# Mutating a minibinder against a halobacterial IclR regulator

The target was an IclR-family transcriptional regulator from Halobacteria.

Target sequence: MLKEASNPVKSTVRTFEVLEGLKELNGARVTELATHLDLPKSNVHNYLSTLRQEEYVVKDGDEYRIGLRFFELGAYARNRMKIHNIARPEIDELAAETGELTNLLVEEHGRGSYLYRARGEQAVRVAAHVGTRVPLHSTGLGKAILAHLPEEYVEEIIAYHGLPRSTSETITEPNELYEELERTRERGYAIDNEERLRGLRCVAAPILSNEDRVLGAVSIAGPTNRLQGDLFEEELPERLLETVNVIELNVTYS

Starting binder sequence: MREEAEEVALEFFDFLLRNGSNPESVRALFQRQAEYQMRRFDFKDRRDFFRYFREVKQKYHRRN

Computed backbone of the complex, before any changes:
Amino acid sequence: MLKEASNPVKSTVRTFEVLEGLKELNGARVTELATHLDLPKSNVHNYLSTLRQEEYVVKDGDEYRIGLRFFELGAYARNRMKIHNIARPEIDELAAETGELTNLLVEEHGRGSYLYRARGEQAVRVAAHVGTRVPLHSTGLGKAILAHLPEEYVEEIIAYHGLPRSTSETITEPNELYEELERTRERGYAIDNEERLRGLRCVAAPILSNEDRVLGAVSIAGPTNRLQGDLFEEELPERLLETVNVIELNVTYS
Amino acid sequence: MREEAEEVALEFFDFLLRNGSNPESVRALFQRQAEYQMRRFDFKDRRDFFRYFREVKQKYHRRN
Repeated sequence: MLKEASNPVKSTVRTFEVLEGLKELNGARVTELATHLDLPKSNVHNYLSTLRQEEYVVKDGDEYRIGLRFFELGAYARNRMKIHNIARPEIDELAAETGELTNLLVEEHGRGSYLYRARGEQAVRVAAHVGTRVPLHSTGLGKAILAHLPEEYVEEIIAYHGLPRSTSETITEPNELYEELERTRERGYAIDNEERLRGLRCVAAPILSNEDRVLGAVSIAGPTNRLQGDLFEEELPERLLETVNVIELNVTYS
Repeated sequence: MREEAEEVALEFFDFLLRNGSNPESVRALFQRQAEYQMRRFDFKDRRDFFRYFREVKQKYHRRN
């Protein structure tokens, strides 16, 4: 269930707005950030100086940037996840075998978080990185997860986050998404046919617990002009499904 | 035919449980299991086997 605070602490909410602003601007001076957030300069300076005192923001000259102390928290969160530790060597092997980009995604708060990525010899470069959060409906990884989440939770995710468009191929209507999720369950894996990024395709499969709870998803992604024919329709899905079976066995028996 | 494949898979799960194999071992053992079942039983293709295998694993877990 996606939840809102009954009594949100305004200064805490504002702190995260300041941090998101620094990320959006790729670092900023006080005046730039204040204009961006539509806030008084003195308020923004107070938030930045407090964050700097706590070592979560760094200052270089007049520019403020997100500090590496956030990485310590992020690494801690990821390293406690059994799925990350078990899946990593299998994700590496899949990238080596296919030569393509491979990813591990988990669902949290109705969003997908990339936990791990491996690059094969010919892997494409993409802007998303480990830690990036993405909508679930517009990625093969996210659709693989949605296909195995409880229907009521999927409805909640759609209501809470919407179905924002990323490309002309993105599914933006709930009934169309439900039909795609049914096809995903029947097929045993999801297909991203340029729905996140033009020119990019992927196949993705869920990692399921023994109780059929979805733990995350694995994908193989590459350029549309390479992911064609038997490679896209037969070979990559086969390798993908073999890999998730191994991951699932290791989750259960190791 | 699928009943016999199921029994072979259940023996495999029992083997994994008893032997505490490390993750690298599990991959090799699973690949061998897949090859054996694909030769012996009438699966349409490897993806059919992989989907079937997940189903059998769930049935085994419910019993245990």

All structures and outcomes here were computed by comparing predicted complexes, and none was measured.

## 1. R54G

With R54G, predicted binding came out far weaker than for the starting design, which remained the working design. From binder helix 3, R54 had hydrogen-bonded to the backbone of target P206, lain against V244 and N245, and formed a salt bridge with E248. The glycine variant could not be placed with confidence, plausibly because glycine offers none of these side-chain interactions and also tends to loosen helices.

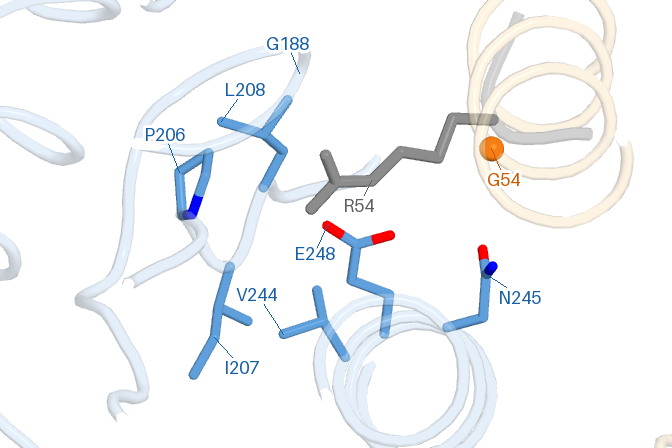
R54G near target P206, V244, N245 and E248, with the old side chain in gray, the new residue in orange and target residues in blue. Only one of the repeated predictions is pictured each time, with dashes for its possible hydrogen bonds; the text goes by what most predictions agree on, which may be fewer bonds.

## 2. F30M/F53D

This design carried F30M/F53D, and modelled binding was greatly diminished. F30, in binder helix 2, had covered target N245, V246 and L249, while F53 reached L249 from helix 3. No reliable binding mode emerged. A carboxylate beside that leucine would probably be costly, but the two mutations were not tested apart.

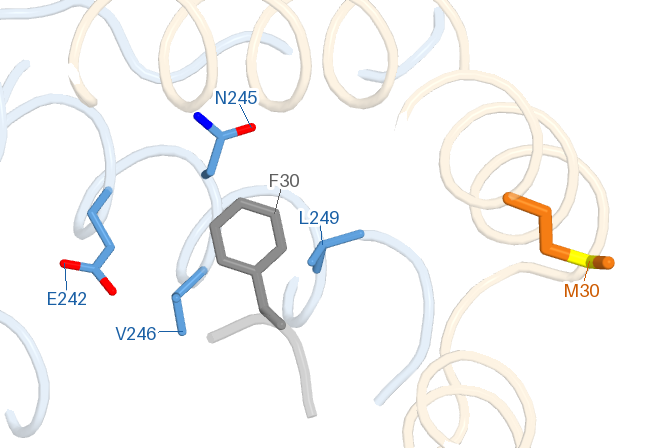
F30M laid onto the earlier design's pose, with target N245, V246 and L249.

## 3. L17R/R47L

For L17R/R47L, predicted binding went up, and this became the working design. In binder helix 3, R47 had hydrogen-bonded to target Y189 and the E233 backbone and paired with E234. Leucine gave these up but kept the packing against P237, E238 and L241, suggesting that a nonpolar side chain was enough there.

In helix 1, R17 only grazed target Y253, where L17 had rested. Binder F13 also lost Y253, binder P23 gained target S254, and binder D45 no longer sat near the like charge of target E234. Neither mutation could be credited alone.

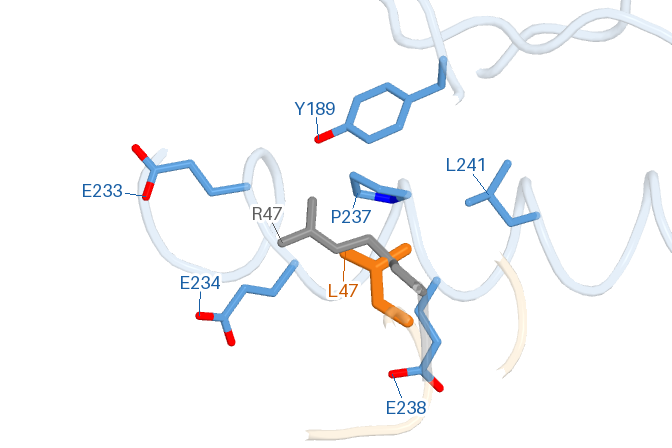
R47L with target Y189, E234, P237, E238 and L241.

## 4. R46K/R54Y

In our calculations, R46K/R54Y was predicted to weaken binding sharply. Early in binder helix 3, K46 still touched target E238 but lacked the arginine's salt bridges to E238 and E242. Y54 merely leaned on target L208, giving up the E248 salt bridge and the hydrogen bonds to the G188 and P206 backbone. Losing charge pairing at both sites on this acidic helix was the likely cause.

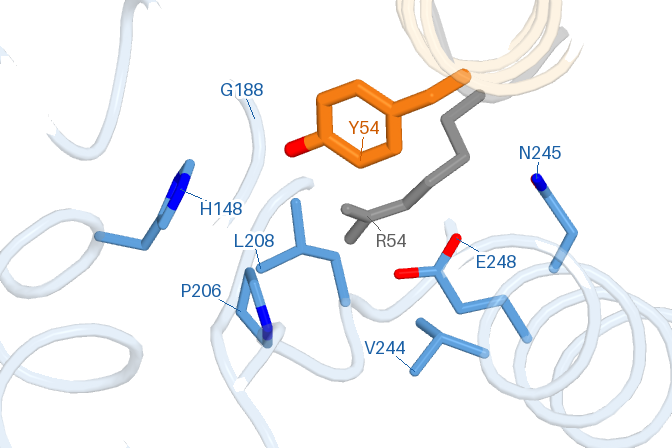
R54Y with target G188, P206, L208 and E248.

## 5. R46N/F50L

Carrying R46N/F50L, the binder was expected to bind less readily. N46 made a hydrogen bond to target E238 in place of the salt bridges to E238 and E242. One turn along helix 3, L50 still met target E238, L241 and E242, but a backbone hydrogen bond with N245 was gone. Either weaker charge pairing or the smaller side chain at 50 could have been responsible.

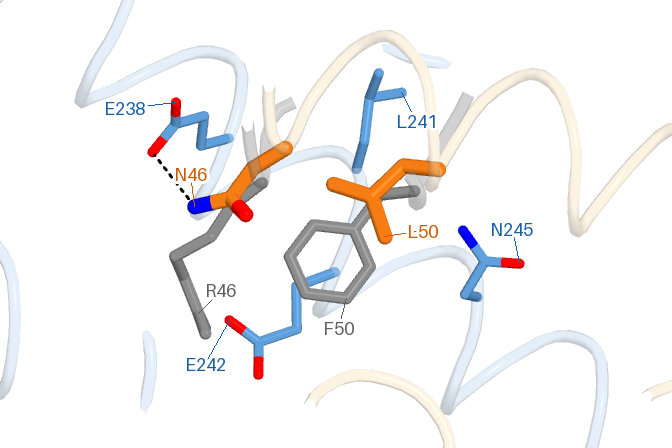
R46N and F50L with target E238, L241, E242 and N245.

## 6. F50K/Y60D

With F50K/Y60D, computed binding came out far weaker than for the working design, and no trustworthy pose was found. Binder F50 had lain across target E238, L241 and E242, whereas Y60, late in helix 3, only brushed target Y253. The site under F50 may need a hydrophobic ring despite its glutamates, although the added aspartate could also have hurt.

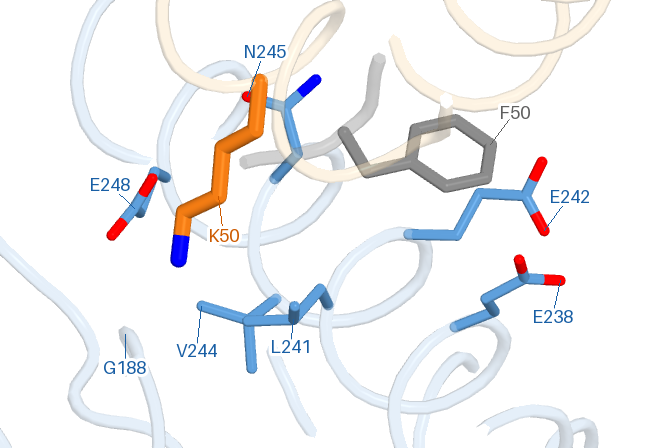
F50K with target E238, L241, E242 and N245.

## 7. R27H

Here R27H was examined, and it diminished predicted binding. This helix 2 position stayed against target V246, but its salt bridge with E90 became a hydrogen bond. Histidine is shorter and mostly neutral, so the result suggested that a positive charge mattered here. Binder F13 regained target Y253 without making up the difference.

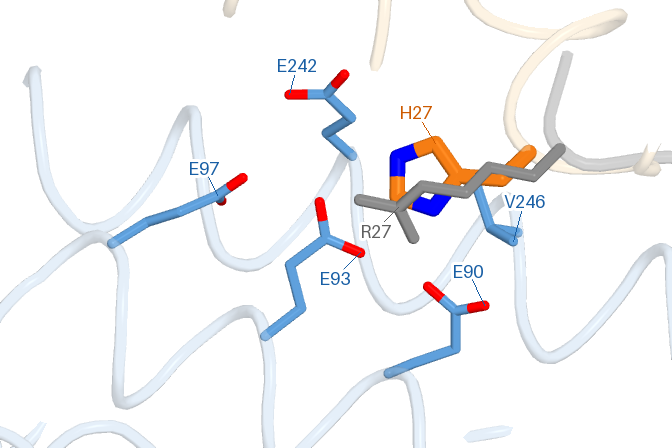
R27H with target E90, E93 and V246.

## 8. F50L/K57L

For F50L/K57L, predicted binding went down steeply, and the binder's placement became uncertain. In helix 3, K57 had paired with target E248 and rested against L249. F50L had done less harm alongside R46N, which hinted that losing the lysine's charge mattered, though K57L was never tried alone.

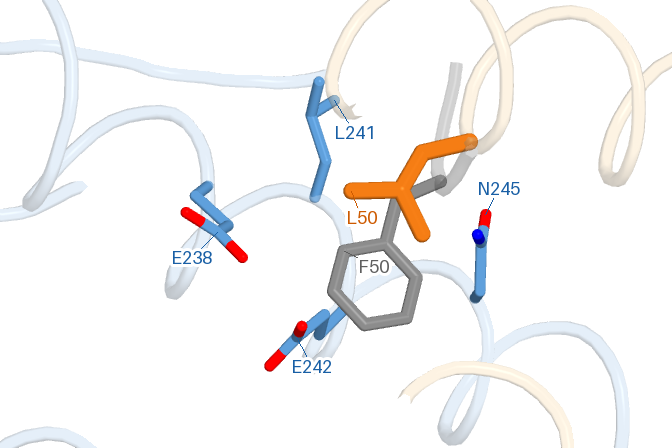
F50L with target E238, L241, E242 and N245.

## 9. F12Q/F50Y

In the screen, F12Q/F50Y was predicted to weaken binding. In binder helix 1, F12 had only skimmed target L249, and Q12 made no lasting contact. Y50 kept the phenylalanine's contacts and added a hydrogen bond to target E242, but binder R46 lost its salt bridges to E238 and E242. The hydroxyl may have competed with that arginine, though an effect of F12Q could not be excluded.

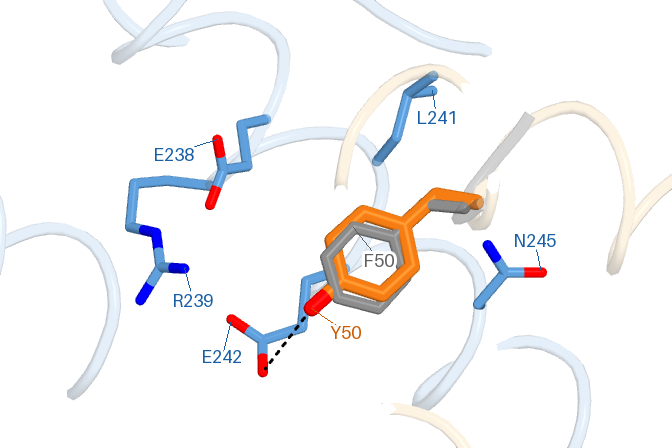
F50Y with target E238, L241, E242 and N245.

## 10. F13Y

Given F13Y, the binder was expected to engage the target less readily. From helix 1, the tyrosine kept target L249 and also reached Y253. Elsewhere, binder P23 left target S254 and binder K57 left target L249, so accommodating the hydroxyl may have cost more than the new contact returned.

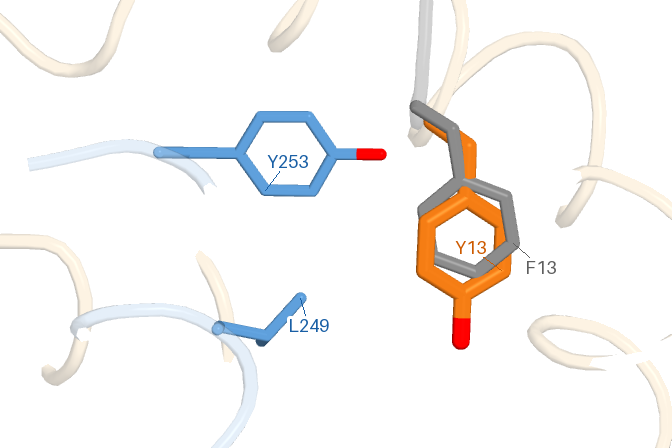
F13Y with target L249 and Y253.

## 11. L47N/R54N

With L47N/R54N, modelled binding came out far below that of the working design, with no dependable pose. Binder L47 had sat against target P237, E238 and L241, while binder R54 linked the target's G188 and P206 backbone with E248. Asparagine was perhaps too polar for the first site, and lacked the reach and charge for the second.

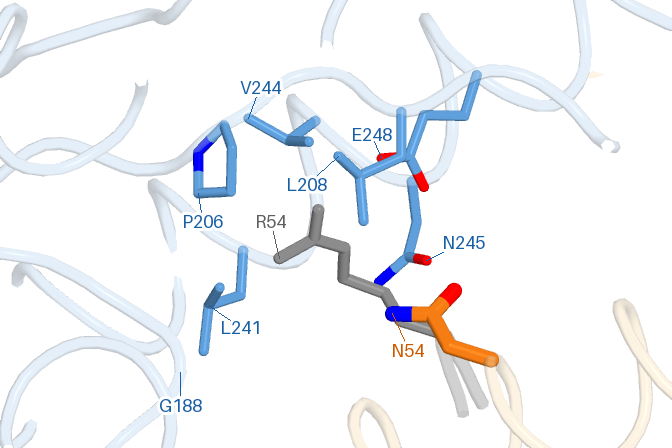
R54N with target G188, P206, V244 and E248.

## 12. H61S

Next came H61S, which left predicted binding essentially unaffected and was not kept. Near the end of binder helix 3, serine still touched target N210 but lost the hydrogen bond to Y253, which therefore seemed dispensable. Binder F13 picked up Y253, while binder P23 lost target S254.

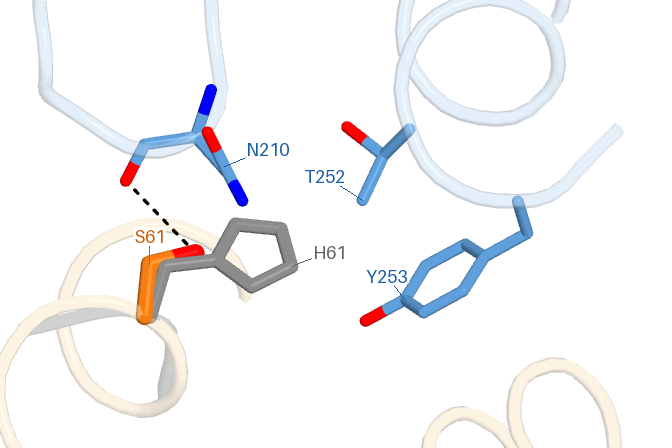
H61S with target N210, T252 and Y253.

## 13. R54F

For R54F, computed binding fell sharply. The ring settled against target L208 and E248, but could neither pair with the carboxylate nor donate hydrogen bonds to the G188 and P206 backbone. Like the tyrosine design, this suggested that bulk could not replace a charged donor at binder position 54.

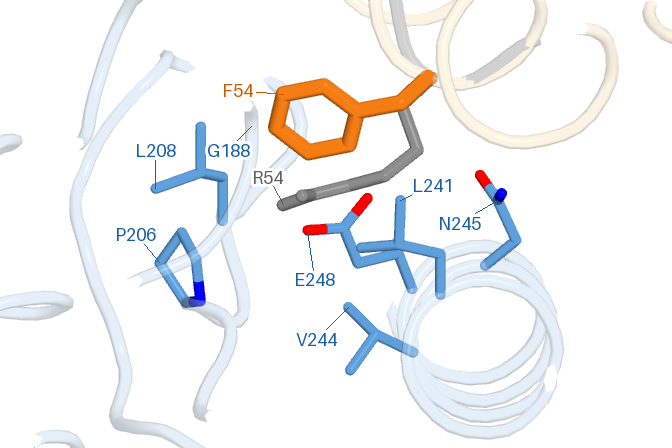
R54F with target G188, P206, L208 and E248.

## 14. R54K

In our calculations, R54K was predicted to strengthen binding, and it joined the working design. Lysine kept the hydrogen bond to the target's P206 backbone, the V244 contact and the E248 salt bridge. It lost the bond to G188, but lay along E248 and made a backbone hydrogen bond with N245, while binder F13 regained target Y253. Unlike glycine, asparagine or the aromatics, it preserved a long, positive side chain, and its smaller tip may have fitted better than arginine's.

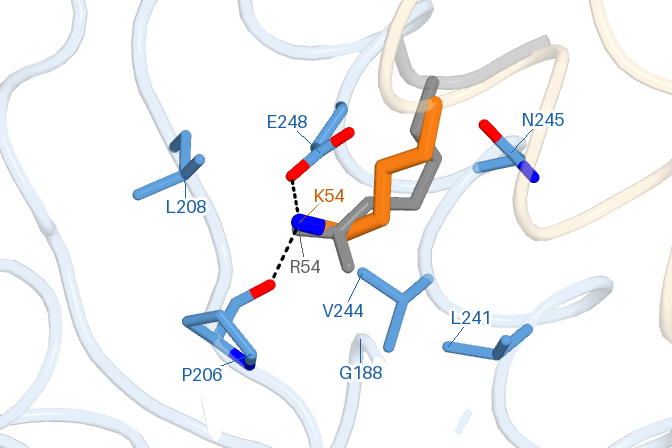
R54K with target G188, P206, V244, N245 and E248.

## 15. R27K

Bearing R27K, the binder was expected to bind more readily, and the mutation was carried forward. Lysine stayed against target V246 and paired with E93 as well as E90, consistent with the need for charge that histidine had suggested. Farther away, binder Q58 gained hydrogen bonds to target D212 and the S209 backbone, which may also have helped. Binder F13 and F53 lost their contacts with target Y253 and L249, respectively.

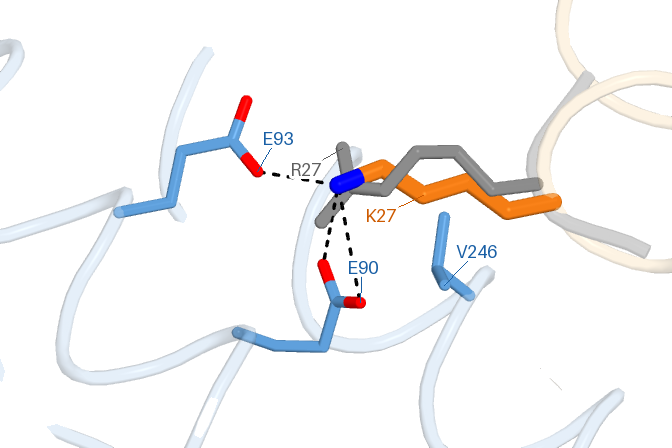
R27K with target E90, E93 and V246.

## 16. S21P

With S21P, predicted binding came out about equal to that of the working design, which kept its serine. In the loop between binder helices 1 and 2, either residue made only glancing contact with target Y253 and S254, which probably explained the tolerance. Binder F13 and F53 recovered their lost contacts, while binder Q58 lost its bond to target S209.

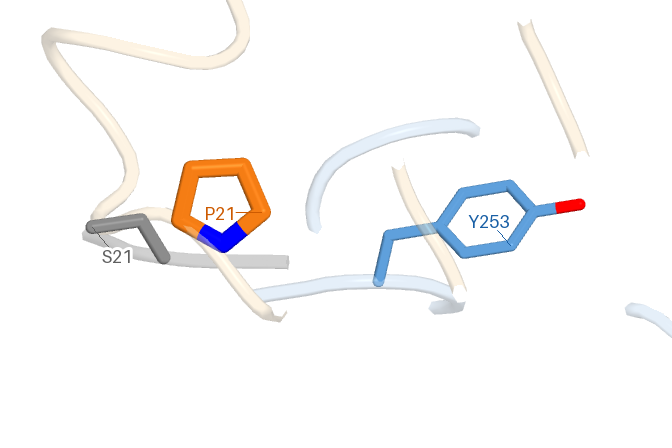
S21P with target Y253.

## 17. L10F/E55R

Here L10F/E55R was examined. It enhanced modelled binding, and both mutations entered the working design. Neither residue at position 10, in helix 1, touched the target consistently, nor had E55 in helix 3. R55, however, hydrogen-bonded to the backbone of target R185 and E186. These bonds and the charge reversal near an acidic surface offered the likelier explanation, but F10 could have contributed within the binder's fold.

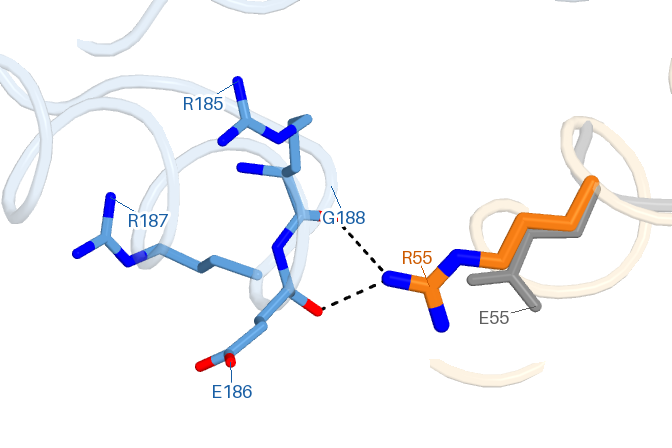
E55R with target R185, E186, R187 and G188.

## The best design

The best design combined L10F/L17R/R27K/R47L/R54K/E55R. It was predicted to bind far better than the start, and its interface was modelled with confidence.

Final binder sequence: MREEAEEVAFEFFDFLRRNGSNPESVKALFQRQAEYQMRRFDFKDRLDFFRYFKRVKQKYHRRN

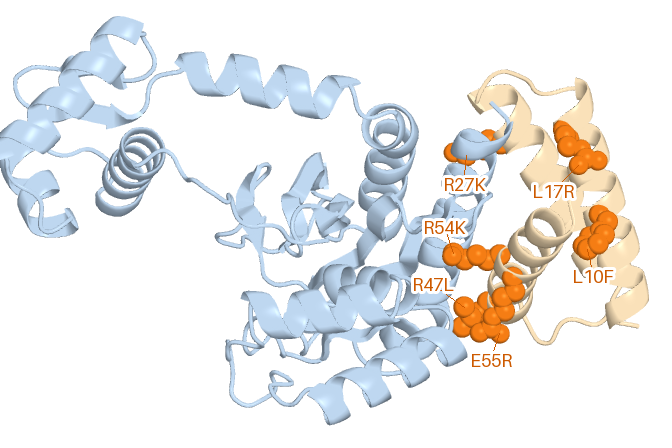
The whole final complex, with the target in pale blue, the binder in pale orange and side chains that differ from the start as orange spheres.

## What this target wants from a binder

The predictions favored hydrophobic side chains along the target helix running from P237 to Y253. Binder L47 and F50 covered the area around target L241, binder F13, V26 and F30 gathered around target L249, and binder L16 met target Y253.

Around that strip they favored long, positive side chains. Binder position 54 gave the clearest evidence: lysine did best and arginine next, both reaching target E248 and the P206 backbone. Lysine was also preferred at binder position 27, facing target E90 and E93. Support for binder R46 (facing target E238 and E242), K57 (target E248) and R55 (the target's R185 and E186 backbone) came only from paired mutations. Binder positions 21 and 61 tolerated the changes tried.

The predictions argued against uncharged residues at binder position 54, histidine at 27 and tyrosine at 13. Every design that replaced binder F30, R46, F50, F53 or K57 also fared worse, though always with a second mutation present. Extra polar contacts were no guarantee of improvement: the design with Y50 gained a hydrogen bond and ranked lower, while the one that introduced L47 shed a salt bridge and ranked higher.